Designing an antibody Fv against a Tessaracoccus glutaredoxin family protein

The surface this antibody covers, on a glutaredoxin family protein from Tessaracoccus, brings together part of a helix, a strand and neighboring loops. It mixes aromatic side chains with histidines and acidic residues.

Target sequence: MAPAARVRLLTRSGCHLCEDAERIVQRTCQARGATYALVDVDSDEALKAEFSDHVPVLIIDDVVRSYWFVDEAALANWL

Starting Fv: VH: DVKLVESGGGLVKPGGSLKLSCAASGFTFKYSTMSWVRQTPEKRLEWVAIIFHNSNVKYYSDSVKGRFTISRDNAKNTLYLQMSSLKSEDTAMYYCTRIITTDGGQPVIDYWGQGTSVTVSS VL: DIQMTQSPASLSASVGETVTITCRASGNIYKFLAWYQQKQGKSPQLLVYNADTLDDGVPSRFSGSGSGTQYSLKINSLQPEDFGSYYCQHNYGLPFTFGGGTKLEIK

Modelled complex:
């Protein structure tokens, strides 16, 4: 069975913190053999309503783990 | 209009506990990020804790971690700070704050309450 | 943790003068910097965000500038209501940290 991405990062275009978070997520997921997906928060009205002020949002296994700032050590521990 | 009104401050001995409250109105509290910031007698500002909307994601400064608990009751539009094991260095004016994300994606405190005073003294 | 070094700690100036307050961050904060004004006996109020953007209602005699690790707040043609304390704060990561403050007094 092909795995769905365990890690989702909700982002927005032009968001500096989102670029920082993606760099951390990309390298940590690569190191741990995990996959991730980027989700544009503005592409879905429900996501926009809940998360517009909180991007980037780190979601692992359908649980929100952090807002704005991704801690690399914490991310590695959740994977 | 945004209104944040803190209460629950007072004089307490070292090792004691105190619970601060912040009544919020004029905005959709349940979707808002809230924070506590304190101002010491030397007029230094120190961030204390952040709580995000209804996910219970919380962060604490190292100086209060393990001793303070931030919480919220969205039905009552109220933010709380439970303080335990209080030390003299916790003496400060405690401000309830709201954090928004600016157009540039920056989290920023855009509103401060009037503050409630906490004095930890023998 | 990123530390903010604010100078000067106090400043005396006359109405009509121009003053500059500076903040230096211990690492790059990419313009994730806010300035707050605190008048005597009041809580702080947002003045500038994103390093150089005035909050709504802030007079144009205030201006913020800077990038990287060096940031400034300039107040042109001081008015009596501008006296009080000023704080910078970075918001590029936790903990959020503030400068030590600048007390601006009338000369």

None of these antibodies has been made or tested, so structures and outcomes alike are predictions. Binder residues are marked HC for the heavy chain or LC for the light chain, and numbering is sequential along each chain. Each mutant is built on the best design so far, the incumbent, and compared with it.

With LC F32V/Y92F, the binder is expected to bind about as tightly as the starting design. LC F32 lies against target H16 and L17 on the helix, whereas valine only grazes L17. Phenylalanine at LC 92 keeps the ring packing but lacks the hydroxyl to hydrogen bond with target D20. New contacts from HC F52, V57 and Y59 may offset these losses. The starting design stays.

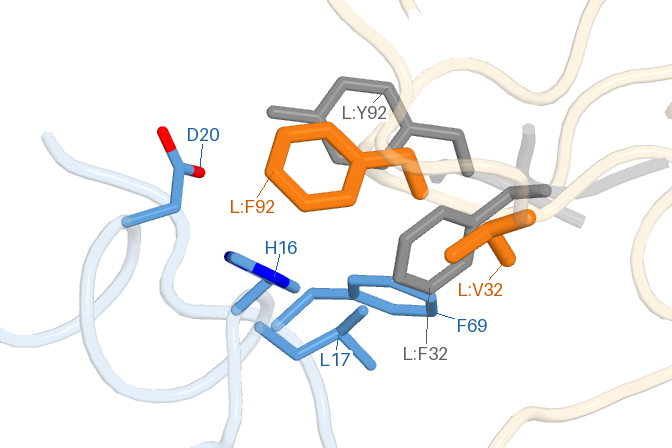
LC F32V/Y92F near target H16, L17, D20 and F69, with old side chains gray, new ones orange and target residues blue. Only one of the repeated predictions is pictured each time, with dashes for its possible hydrogen bonds; the description keeps to bonds found in a majority of the models.

Predicted affinity for HC F52V is reduced. In CDR-H2, the phenylalanine rests against target Y67 and W68, and with valine the antibody cannot be placed reliably on the target. A short side chain probably cannot replace that aromatic packing, and HC F52 is kept.

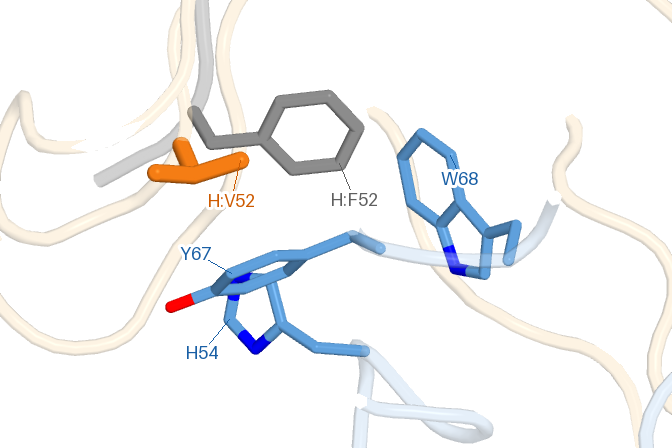
HC F52V beside target H54, Y67 and W68.

Applied to this binder, HC T33K is predicted to be detrimental to binding. This CDR-H1 threonine hydrogen bonds to target H54 and touches W68. The mutant has no dependable modelled arrangement, so it is only an inference that lysine is too long or its charge unwelcome. The threonine stays.

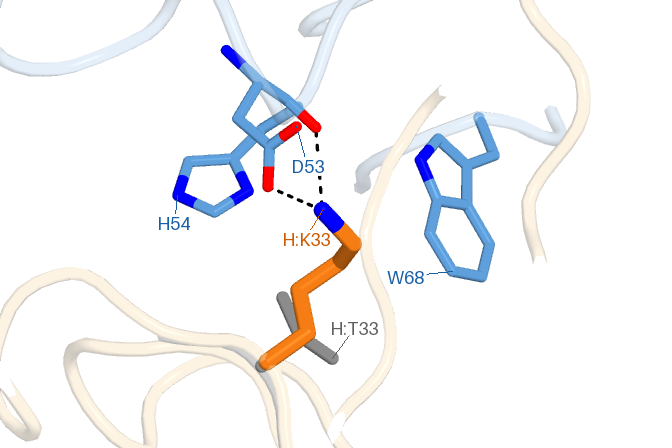
HC T33K with target D53, H54 and W68.

With HC I50L, binding is expected to be about as tight as before. The CDR-H2 isoleucine only brushes target W68, and leucine makes no lasting contact, so there seems little to lose. The mutation is not retained.

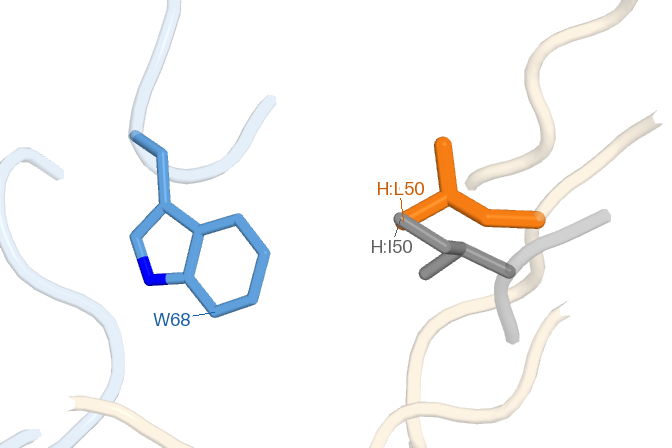
HC I50L near target W68.

Predicted affinity for HC T101V/LC F96W is improved. In CDR-H3, valine gives up the threonine's hydrogen bond to the target D53 backbone but packs against both D53 and W68. Replacing a hydroxyl with a methyl plausibly suits the neighboring indole. In CDR-L3, tryptophan touches target F69 more lightly than phenylalanine does. Meanwhile HC F52 reaches target H54, HC V57 reaches target S66, and HC Y59 hydrogen bonds to the target Y67 backbone. Neither mutation can be credited alone, and both enter the new incumbent.

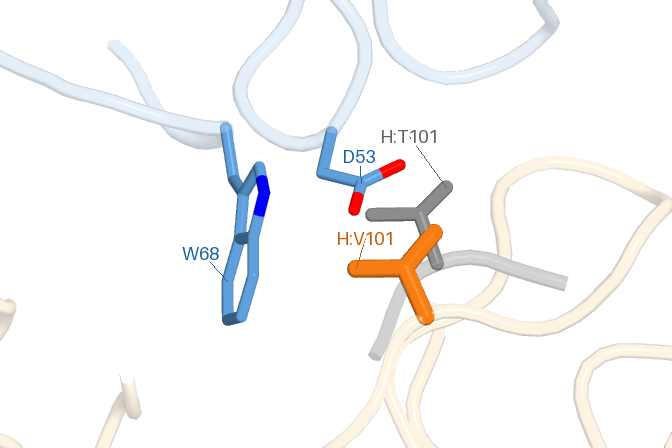
HC T101V beside target D53 and W68.

Applied to that incumbent, HC G105Y is predicted to benefit binding. The CDR-H3 glycine makes only glancing contact with target L17, while tyrosine lies against target R12. Aromatic rings pair well with arginine's flat, charged group, which may explain the gain. LC W96 also settles against target W68. The tyrosine is carried forward.

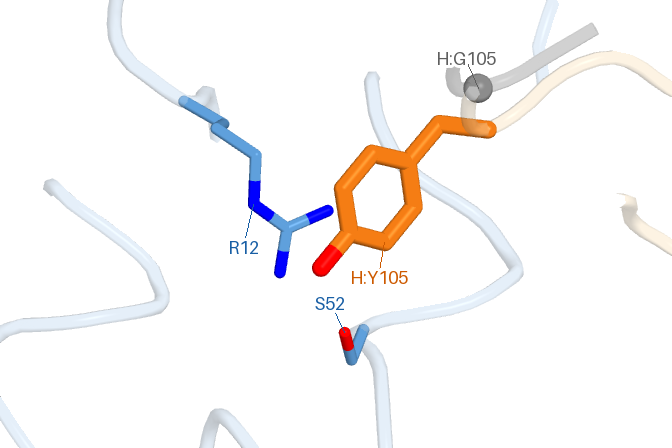
HC G105Y with target R12 and S52.

With HC V101P, the binder is expected to bind much less tightly. Proline keeps the valine's contact with target D53 but loses W68, and LC W96 loses its packing there too. Proline's ring restricts the backbone and may bend CDR-H3 away from a shape that fits. Valine stays.

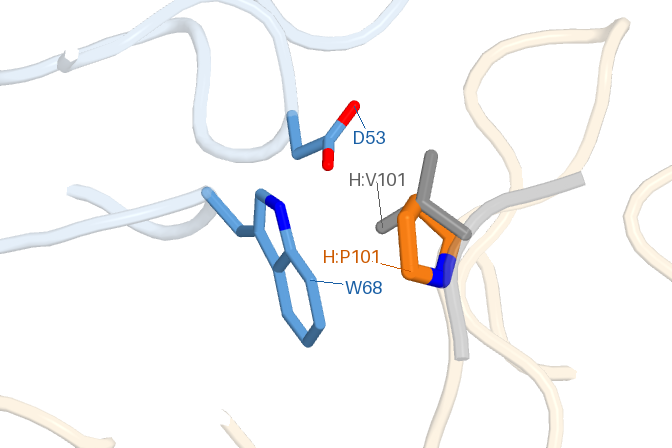
HC V101P beside target D53 and W68.

Computed affinity rises for HC V57I together with LC N91S/G93S. The CDR-H2 valine covers target S66 and Y67, and the longer isoleucine extends along the strand to V64 and R65. Both CDR-L3 serines merely skim target F69, a new contact only for LC 91. HC T33 loses its packing against target W68, and HC N54 its hydrogen bond to target Y67. Wider strand coverage is a plausible cause, but no mutant isolates it. All three mutations join the incumbent.

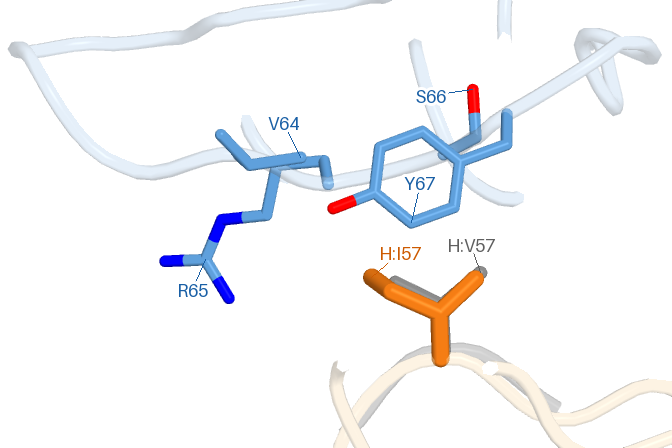
HC V57I alongside target V64, R65, S66 and Y67.

HC T33H is predicted to harm binding. The threonine by now only grazes target H54 and W68, whereas histidine packs against both and hydrogen bonds to H54. However, HC N54 loses target Y67 and HC I57 loses target V64, suggesting that the larger residue gains its contacts by displacing CDR-H2. The incumbent stands.

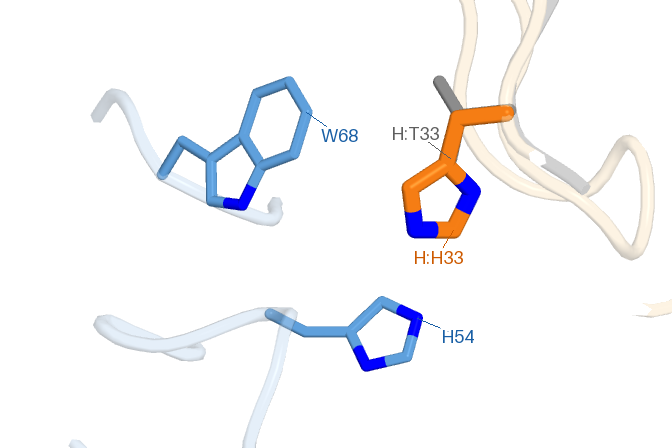
HC T33H with target H54 and W68.

With HC G104D, the binder is expected to bind more tightly. Neither glycine nor aspartate at this CDR-H3 position contacts the target consistently. Elsewhere, LC F32 gains packing against target H16, and HC H53 loses its hydrogen bond to target H54. These contacts do not explain the result, though loop shape or charge might. The aspartate is adopted.

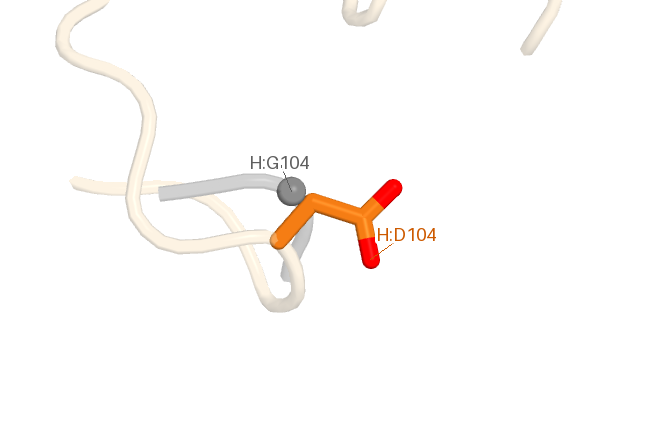
HC G104D, with no target residue near enough to draw.

Predicted affinity for HC F52W is severely compromised. Tryptophan still meets target Y67 and W68 but loses the phenylalanine's contact with H54. HC I57 leaves target S66, and HC Y59 loses its hydrogen bonds to the backbone of target Y67 and F69. New hydrogen bonds from HC H53 and N54, and LC W96 packing against target F69, apparently cannot compensate. The larger ring may push CDR-H2 out of position, and phenylalanine stays.

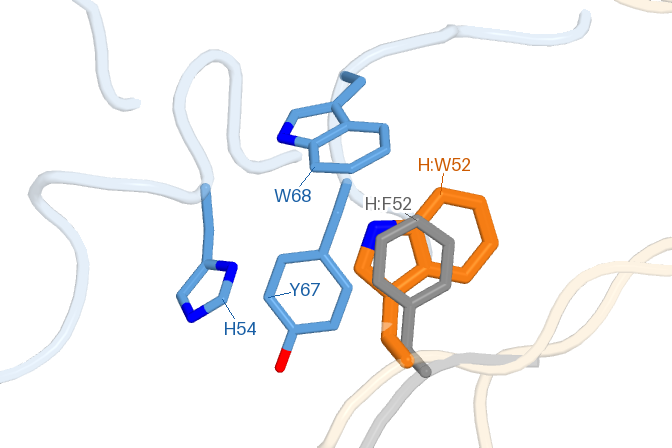
HC F52W beside target H54, Y67 and W68.

Applied to the incumbent, HC F52E/V101Y is predicted to be highly detrimental to binding. Both original residues press against target W68, and the mutant yields no trustworthy bound structure. Glutamate may bury a charge among rings, and tyrosine may overfill the valine's space, but their effects cannot be separated. Neither is kept.

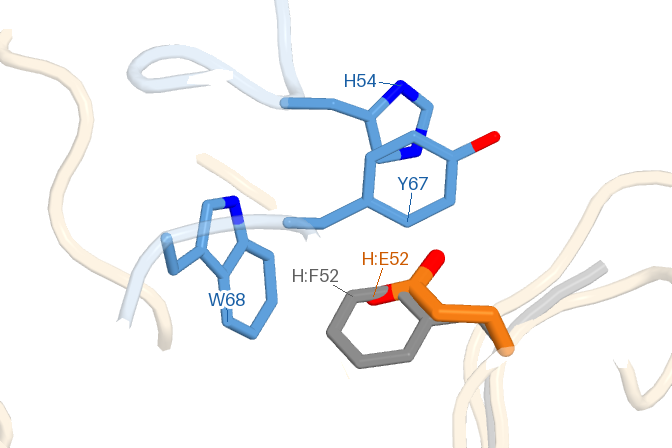
HC F52E, overlaid on the incumbent's pose, with target H54, Y67 and W68.

With HC F52W/I57L and LC S91Y, binding is expected to be far weaker. Tryptophan again loses target H54, leucine holds target R65 and Y67 but not S66, and tyrosine, like serine, only brushes target F69. The HC Y59 hydrogen bonds disappear, HC H53 regains its bond to target H54, and LC W96 shifts from target W68 to F69. This resembles HC F52W alone, which could account for the loss. All three are dropped.

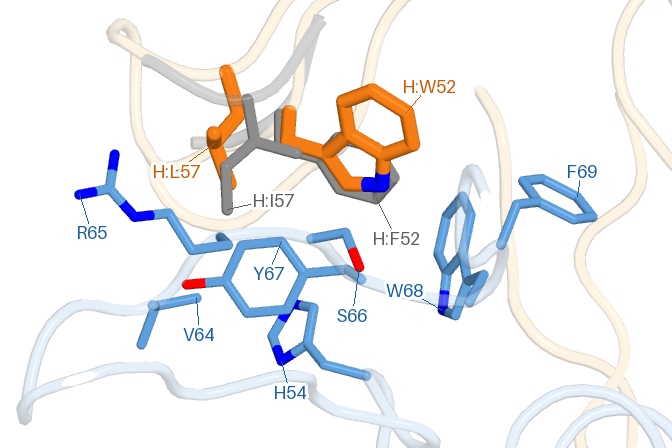
HC F52W/I57L with target H54 and the stretch from V64 to F69.

Modelled affinity falls sharply for HC P107K. Lysine touches target W68 just as the CDR-H3 proline does, but HC V101 loses that residue and LC F32 loses target H16. The rigid proline probably braces the loop, while lysine brings flexibility and charge to a hydrophobic spot. Proline remains.

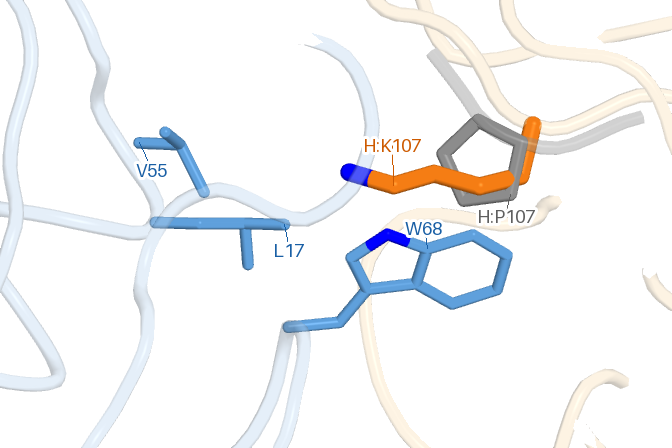
HC P107K among target L17, V55 and W68.

LC F32Y/L94Y is predicted to be very damaging to binding. In CDR-L1, tyrosine keeps target L17 but loses H16, while in CDR-L3 it lies against target F69 as leucine does. HC Y59 again loses its hydrogen bonds to the target backbone. Added bulk at either site may shift the whole interface. The incumbent is unchanged.

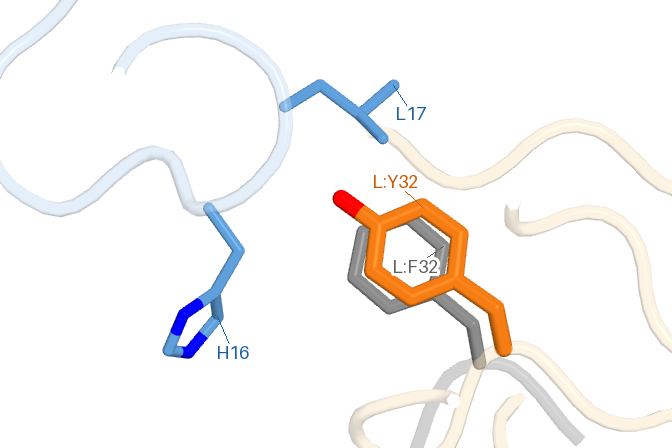
LC F32Y beside target H16 and L17.

With HC F52N, the binder is expected to bind much less tightly. No reliable complex emerges to compare with the phenylalanine's packing against target H54, Y67 and W68. A small polar amide is presumably a poor partner for those rings, and the mutation is discarded.

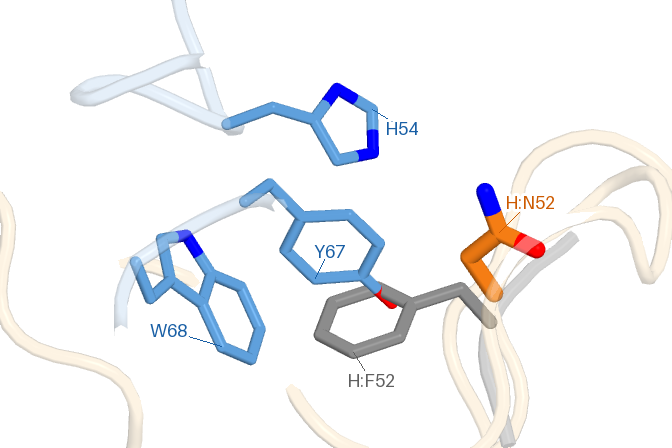
HC F52N with target H54, Y67 and W68.

The best design overall carries HC V57I/T101V/G104D/G105Y and LC N91S/G93S/F96W. Its complex is modelled with confidence, and it is predicted to bind far better than the starting Fv.

Final sequence: VH: DVKLVESGGGLVKPGGSLKLSCAASGFTFKYSTMSWVRQTPEKRLEWVAIIFHNSNIKYYSDSVKGRFTISRDNAKNTLYLQMSSLKSEDTAMYYCTRIIVTDDYQPVIDYWGQGTSVTVSS VL: DIQMTQSPASLSASVGETVTITCRASGNIYKFLAWYQQKQGKSPQLLVYNADTLDDGVPSRFSGSGSGTQYSLKINSLQPEDFGSYYCQHSYSLPWTFGGGTKLEIK

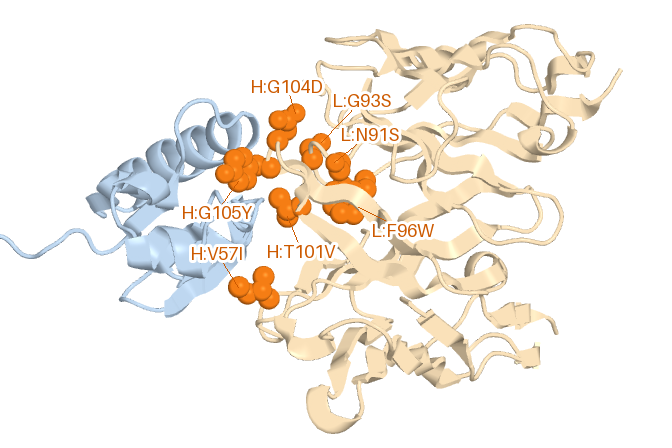
The final complex, with the target pale blue, the binder pale orange and side chains that differ from the start as orange spheres.

The predictions favor a binder that surrounds target W68 with closely fitted hydrophobic side chains, here HC F52, I99, V101 and P107 and LC W96. Phenylalanine is preferred at HC 52 over every smaller, larger or polar replacement tried. Along the target strand and the adjoining loop, the favored design has isoleucine at HC 57, HC Y59 hydrogen bonding to the backbone, and LC L94 against target F69. Tyrosine at HC 105 adds target R12, and aspartate is favored at HC 104 without steady contact. The aromatics LC Y30, F32 and Y92 cover the target helix, where some trimming appears tolerable in the starting design.

The predictions disfavor lysine or histidine at HC 33, proline at HC 101, lysine at HC 107, and paired tyrosines at LC 32 and 94. Extra bulk seems to help where it reaches uncovered surface, and to hurt where it disturbs the fit around target Y67, W68 and F69.